A binder for this site on a plasmid stabilization system protein from the Bacteroidota/Chlorobiota group faces a mixed chemical problem. The target's helices and strands set leucines and isoleucines among lysines and glutamates, so covering its nonpolar surface risks taking water away from charged groups.

Target sequence: MRKIILSKRASKRLEKLLEYLEFEWSFKVKNDFIKQLDKSLKRIQKYPESCEQTRFVKGLHMLVVTKQTSLFYQFDSETITIVTLFDNRMNPDTLKKETA

Starting antibody Fv: VH: QVQLVQSGAEVKKPGASVKVSCKAFGYTFSSNFIHWVRQAPGQGLEWVGWILTELGLFNYAQKFQGRVTMTRDTSISTAYMELSRLRSDDTAVYYCARRLRGSDGFGIWGQGTMVTVSS VL: DIQMTQSPSSVSASVGDRVTIACRASESVGSDLNWYQQRPGKAPQLLIYAASNLESGVPSRFSGSGSGTDFTLTINSLQPEDFATYYCQQDVGTTSTFGGGTKLEIK

Folding the sequences together gives this model.
Amino acid sequence: MRKIILSKRASKRLEKLLEYLEFEWSFKVKNDFIKQLDKSLKRIQKYPESCEQTRFVKGLHMLVVTKQTSLFYQFDSETITIVTLFDNRMNPDTLKKETA
Amino acid sequence: QVQLVQSGAEVKKPGASVKVSCKAFGYTFSSNFIHWVRQAPGQGLEWVGWILTELGLFNYAQKFQGRVTMTRDTSISTAYMELSRLRSDDTAVYYCARRLRGSDGFGIWGQGTMVTVSS
Amino acid sequence: DIQMTQSPSSVSASVGDRVTIACRASESVGSDLNWYQQRPGKAPQLLIYAASNLESGVPSRFSGSGSGTDFTLTINSLQPEDFATYYCQQDVGTTSTFGGGTKLEIK
């Protein structure tokens, strides 16, 4: 199975999102998100090509974790690199800048 | 309130390994980034890496790639850092730390674990 | 890796003095810069996060400023408990780097 690597940006955004969910919602909401994230990560470890490629960066795939949260990742034979996270309202030009 | 309590001091010979534990008290342990920072005697602070405890995801400083392994046991709210192939310049106090909500810095630190590597 | 340079490496000062400690990053860290105080034999304690925000419980005589590559910690009206070592830390994403430290000694 491929190793999961979080980029600098993805790690910071994940930490901020977990903090947000716990304090602005609840510990239960945070844990439910974590379960969905774990399930989603295991799926792309097994089937890294299964998620839709973005049209603005070659080889970049989008993994929908929840209605509001998506991951963007790249992979090779040994690793999956999580490039960033964002909500659905994120400006496409900002995303392209973050993933370049 | 969250508190981090670390395992006791260790004395090791060069070439050995050490495993330092960091036990969290309080109800917010799971799904947190636990960072590890070391400090050689009379020297500054050096970041070693982090582990996201619920998922077991990790990231290590380049200097420690291949020698450090970070793990956890969420059933006892404990994170671990193991450093292998020890050298005398690995002698340091090893801290675990985490962020407080509402701040971006490490607001909670363990008491530190002295690891001495000597012949 | 982003290099953090602190200056001075040490400073002698008296109670009541104003002390300024500088921290420079080798590349921009935006506002992702933290300051810590460490007393001998103790773990570091967070003073300032995100360049200028005081951590809860930190006296108002401490302040931080700067952005990008150049940052400053200022202690107004130095108190006896402020004699310690101070570290800056860049905190941009997955890695973190500390400055070399500044030891503040009583004159």
């Amino acid at each position: 199975m491929r190793k999961i690597i979080l980029s600098k940006r993805a790690s910071k955004r994940l930490e901020k999102l977990l903090e947000y969910l716990e304090f602005e919602w609840s510990f239960k909401v945070k844990n439910d998100f974590i379960k969905q994230l774990d399930k989603s990560l295991k799926r792309i470890q097994k089937y890294p090509e299964s998620c839709e490629q973005t049209r603005f960066v070659k080889g970049l795939h989008m993994l929908v974790v929840t209605k509001q949260t998506s991951l963007f990742y790249q992979f090779d034979s040994e690793t999956i690199t999580i490039v960033t996270l964002f909500d659905n309202r994120m400006n496409p030009d900002t995303l392209k800048k973050e993933t370049a | 309130q969250v508190q981090l309590v670390q395992s006791g001091a260790e004395v090791k010979k060069p070439g050995a390994s050490v495993k330092v534990s960091c036990k969290a008290f309080g109800y917010t342990f799971s799904s947190n980034f636990i960072h590890w920072v070391r400090q050689a005697p009379g020297q500054g602070l050096e970041w070693v890496g982090w582990i996201l405890t619920e998922l077991g995801l990790f990231n290590y400083a380049q200097k420690f790639q291949g020698r450090v392994t970070m793990t956890r046991d969420t059933s006892i709210s404990t994170a671990y850092m193991e450093l292998s192939r020890l050298r005398s310049d690995d002698t340091a106090v090893y801290y675990c730390a985490r962020r407080l909500r509402g701040s971006d810095g490490f607001g909670i630190w363990g008491q530190g674990t002295m690891v001495t590597v000597s012949s | 890796d982003i290099q953090m340079t602190q200056s001075p490496s040490s400073v002698s000062a008296s109670v009541g003095d104003r002390v300024t400690i500088a921290c420079r990053a080798s590349e921009s860290v935006g506002s992702d810069l933290n300051w810590y105080q460490q007393r001998p034999g103790k773990a570091p304690q967070l003073l300032i996060y995100a360049a200028s925000n005081l951590e809860s419980g930190v006296p108002s005589r401490f302040s931080g400023s700067g952005s990008g590559t150049d940052f400053t910690l200022t202690i107004n009206s130095l108190q006896p408990e402020d004699f310690a070592t101070y570290y800056c830390q860049q905190d941009v994403g997955t890695t973190s780097t500390f400055g070399g430290g500044t030891k503040l000694e009583i004159k």

All structures were predicted, and all binding changes were computed from them rather than measured. Numbering is sequential along each chain. Antibody residues are marked VH or VL, and unmarked residues belong to the target.

The first variant, VL G93L, replaced a CDR-L3 glycine that grazed K8. It was predicted to be neutral and was not kept. The leucine found no lasting contact, so its added surface probably went unused.

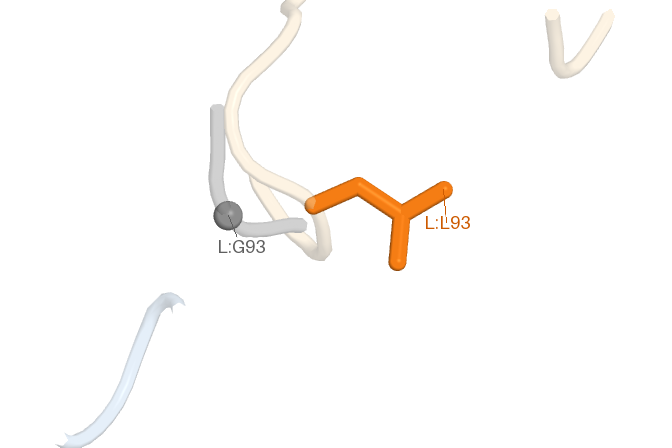
VL G93L has no target residue near enough to draw; close-ups show old side chains in gray, new ones in orange and target residues in blue. Throughout, dashed lines are the polar contacts of just the one model drawn; some don't hold up in repeat predictions, and the text doesn't count them.

VH N32Y changed a CDR-H1 asparagine that had no consistent partner on the target. The variant ranked higher and became the parent sequence. The tyrosine lay against E15 and hydrogen-bonded to E19, apparently spanning a gap too wide for asparagine. Elsewhere, the VH F33 backbone gained a hydrogen bond to E15, and VH D104 a salt bridge to K8.

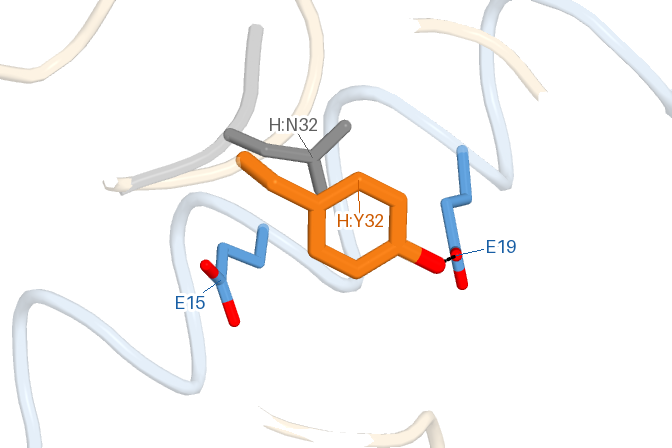
VH N32Y is shown with E15 and E19.

In CDR-H2, VH N59W replaced an asparagine that touched and hydrogen-bonded to K3. Predicted to bind far worse, the variant was dropped. It could not be placed reliably on the target, so crowding by the large indole is only a possible explanation.

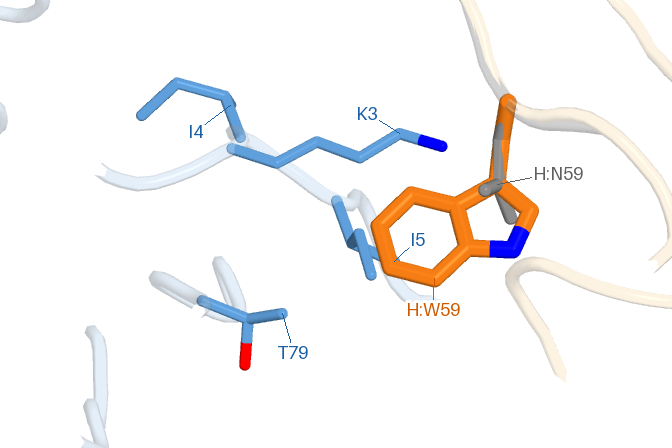
VH N59W is overlaid on the parent pose near K3, I4, I5 and T79.

VH R101K exchanged a CDR-H3 arginine that rested on E19 and formed a salt bridge with it. The ranking hardly moved, and arginine stayed. Lysine only brushed E19, but VH R99 gained a salt bridge to E15, which may have offset the loss.

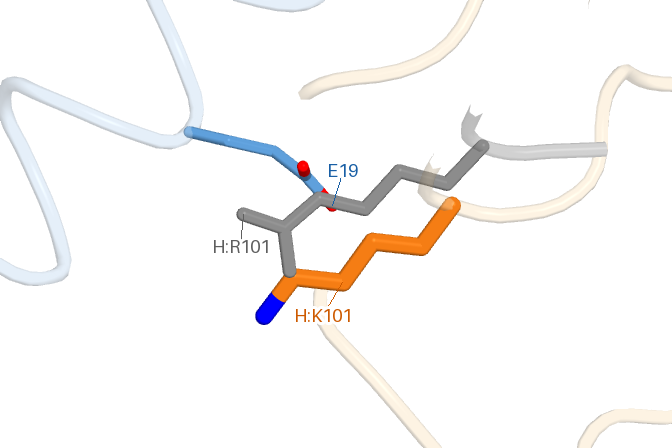
VH R101K is shown with E19.

VL T94L altered a CDR-L3 threonine seated against I5. The mutation was predicted to be strongly deleterious and was discarded. No dependable pose emerged, although the longer leucine may have fitted poorly beside the target strand.

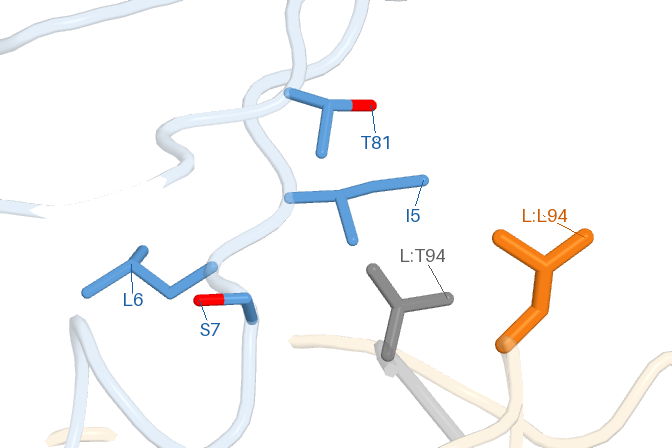
VL T94L is overlaid on the parent pose near I5, L6, S7 and T81.

VH F58T replaced a CDR-H2 phenylalanine in marginal contact with K3 and I4. This variant ranked far higher and became the parent sequence. Its backbone now hydrogen-bonded to K3, while VH T28 reached E22, VH S31 bonded to K30 and VH W50 met I5. Some contacts disappeared, including the hydrogen bond from VH N59 to K3. Such scattered changes suggest that the interface settled differently, with no single contact explaining the gain.

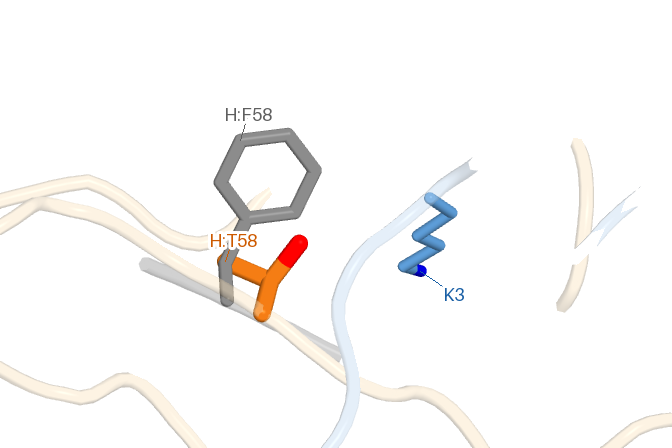
VH F58T is shown with K3.

VH R99L removed a CDR-H3 arginine that hydrogen-bonded to S11 and paired with the charge of E15. The variant was far inferior by the score and was set aside. Leucine still touched E15, but VH F33 lost contact with L6, VH W50 with I5, and the VH T58 backbone with K3. A purely nonpolar side chain probably suited these polar surroundings badly.

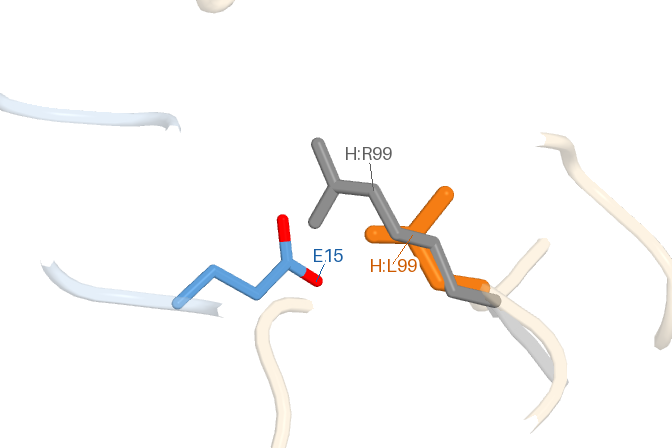
VH R99L is shown with E15.

In CDR-H1, VH S31H replaced a serine hydrogen-bonded to K30. The mutation was predicted to be beneficial and was carried forward. Histidine lay against L18, E19 and E22 and hydrogen-bonded to E22, which VH T28 released. Its ring likely helped by covering more of the helix while remaining polar enough for the glutamates.

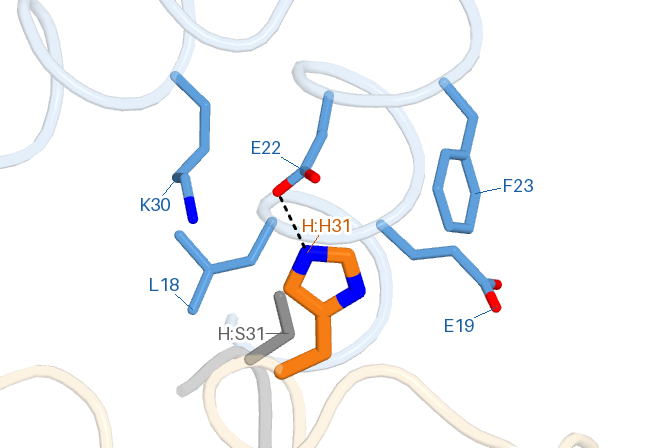
VH S31H is shown with L18, E19, E22, F23 and K30.

VH D104Q took the charge from a CDR-H3 aspartate that formed salt bridges with K8 and K12. The variant ranked far lower, leaving the parent sequence unchanged. Glutamine held no persistent contact, and the antibody adopted a different pose, suggesting that the charge pairing had helped to orient it.

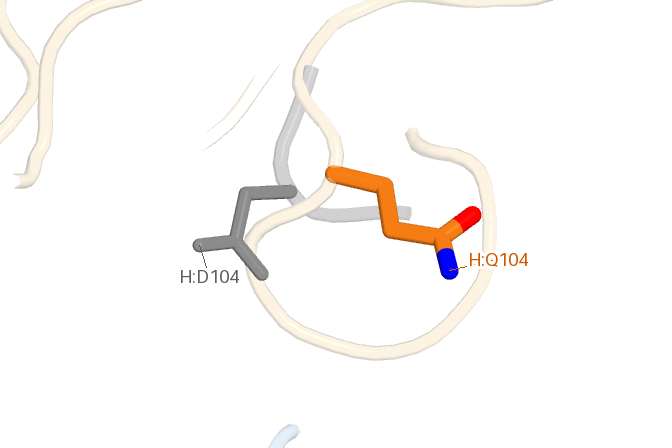
VH D104Q is shown with no target residue close enough to draw.

VH D104Y put an aromatic ring in place of the same lysine-paired aspartate. It too was predicted to bind far worse and was rejected. The pose changed again, with tyrosine lying on E19 and F23. Packing there apparently could not substitute for a carboxylate beside the lysines.

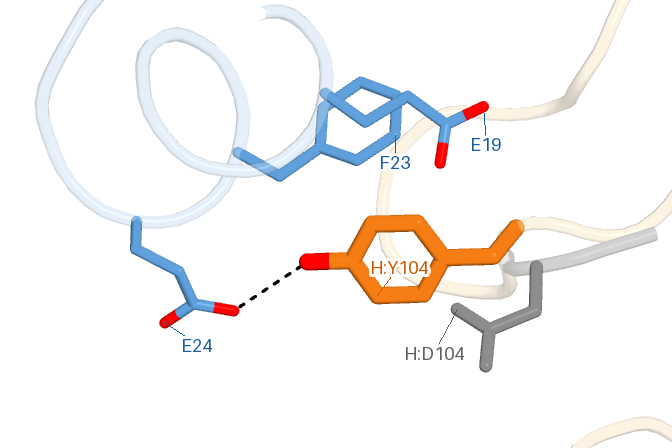
VH D104Y is shown with E19, F23 and E24.

VH F33W enlarged a CDR-H1 phenylalanine that sat among L6, S11, L14 and E15, its backbone bonded to E15. The mutation was predicted to be highly deleterious, so phenylalanine remained. The variant's placement was uncertain, but a ring already so closely surrounded plausibly had no room to grow.

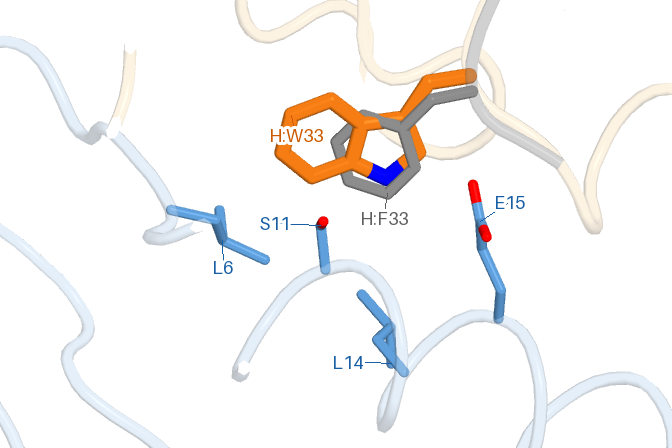
VH F33W is shown with L6, S11, L14 and E15.

VH E54V changed a CDR-H2 glutamate that leaned on I34. Superior by the score, the variant became the parent sequence. Valine kept that contact, and a hydrocarbon probably matched the isoleucine better than a charged group had. VH H31 also gained hydrogen bonds to E19 and K30, while VH R101 lost its salt bridge to E19.

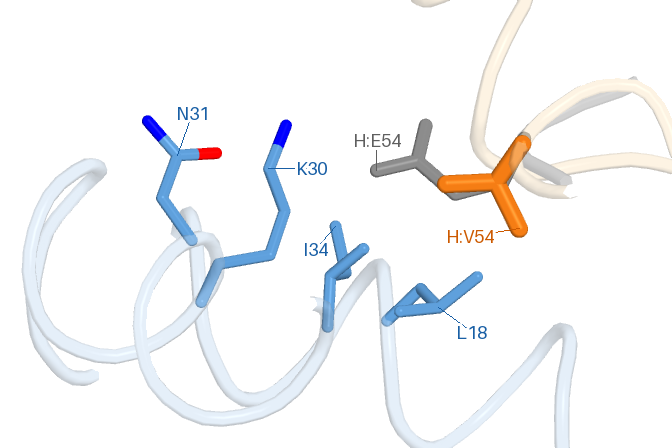
VH E54V is shown with L18, K30, N31 and I34.

VH R99Y replaced the arginine that engaged S11 and E15. The variant ranked about level with the parent sequence and was not adopted. Tyrosine rested on K12, and the backbones of VH L100 and VH S103 hydrogen-bonded to that lysine as VH D104 lost its salt bridges. These new bonds, which did not appear with leucine, may have compensated for the lost charge pairs.

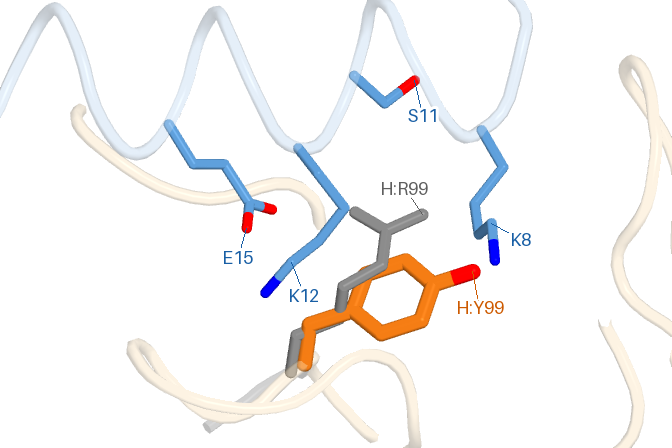
VH R99Y is shown with K8, S11, K12 and E15.

VH L57W enlarged a CDR-H2 leucine in contact with I4. The variant was predicted to bind worse and was dropped. Tryptophan reached L6 and L41 as well as I4, so the contacts do not explain the decline; accommodating its bulk may have carried a cost.

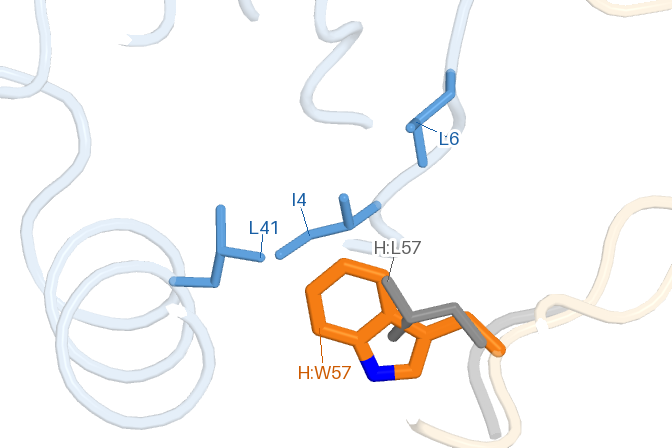
VH L57W is shown with I4, L6 and L41.

VH T58W replaced the threonine whose backbone bonded to K3. The mutation was predicted to be neutral, and threonine was retained. Tryptophan lay against K3, and VH N59 regained its hydrogen bond to that residue, perhaps an even trade. Small size alone was therefore unlikely to explain threonine's advantage over phenylalanine.

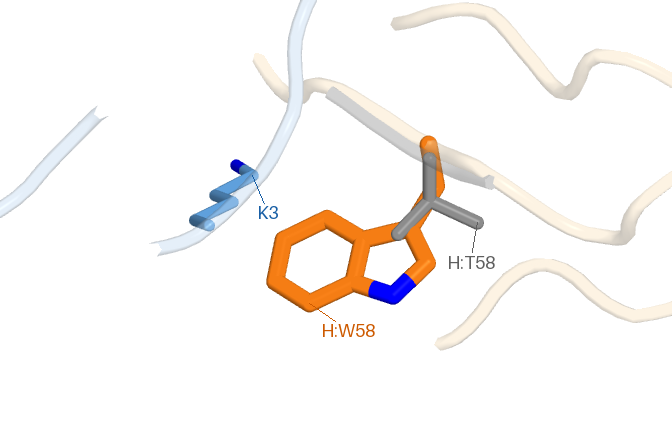
VH T58W is shown with K3.

The highest-ranking design was VH N32Y + VH F58T + VH S31H + VH E54V. It was predicted to bind far better than the start, and its interface was modelled with confidence.

Final sequence: VH: QVQLVQSGAEVKKPGASVKVSCKAFGYTFSHYFIHWVRQAPGQGLEWVGWILTVLGLTNYAQKFQGRVTMTRDTSISTAYMELSRLRSDDTAVYYCARRLRGSDGFGIWGQGTMVTVSS VL: DIQMTQSPSSVSASVGDRVTIACRASESVGSDLNWYQQRPGKAPQLLIYAASNLESGVPSRFSGSGSGTDFTLTINSLQPEDFATYYCQQDVGTTSTFGGGTKLEIK

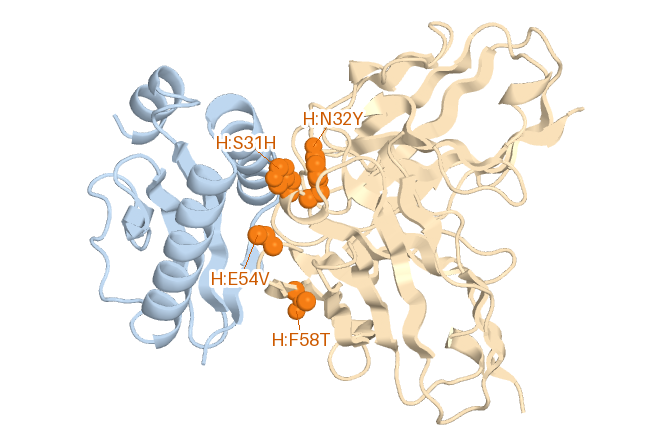
The final complex is shown with the target in pale blue, the antibody in pale orange and the mutated side chains as orange spheres.

The predictions favor a binder that matches this surface patch by patch. Polar rings at VH 31 and VH 32 suit the helix face bearing E15, E19 and E22, and phenylalanine fits at VH 33. Aliphatic residues at VH 54 and VH 57 suit I34 and I4. Along the target strand, the favored residues are threonine or tryptophan at VH 58, asparagine at VH 59 and threonine at VL 94. K8 and K12 call for aspartate at VH 104, with VL D32 and VL D91 also pairing with K8, while VH 99 accepts arginine or tyrosine.

The predictions argue against leucine at VH 99, uncharged replacements at VH 104, and extra bulk at VH 33, VH 57, VH 59 or VL 94. Larger side chains were beneficial where a small polar residue had left helix surface within reach and the replacement could both cover it and hydrogen-bond to it.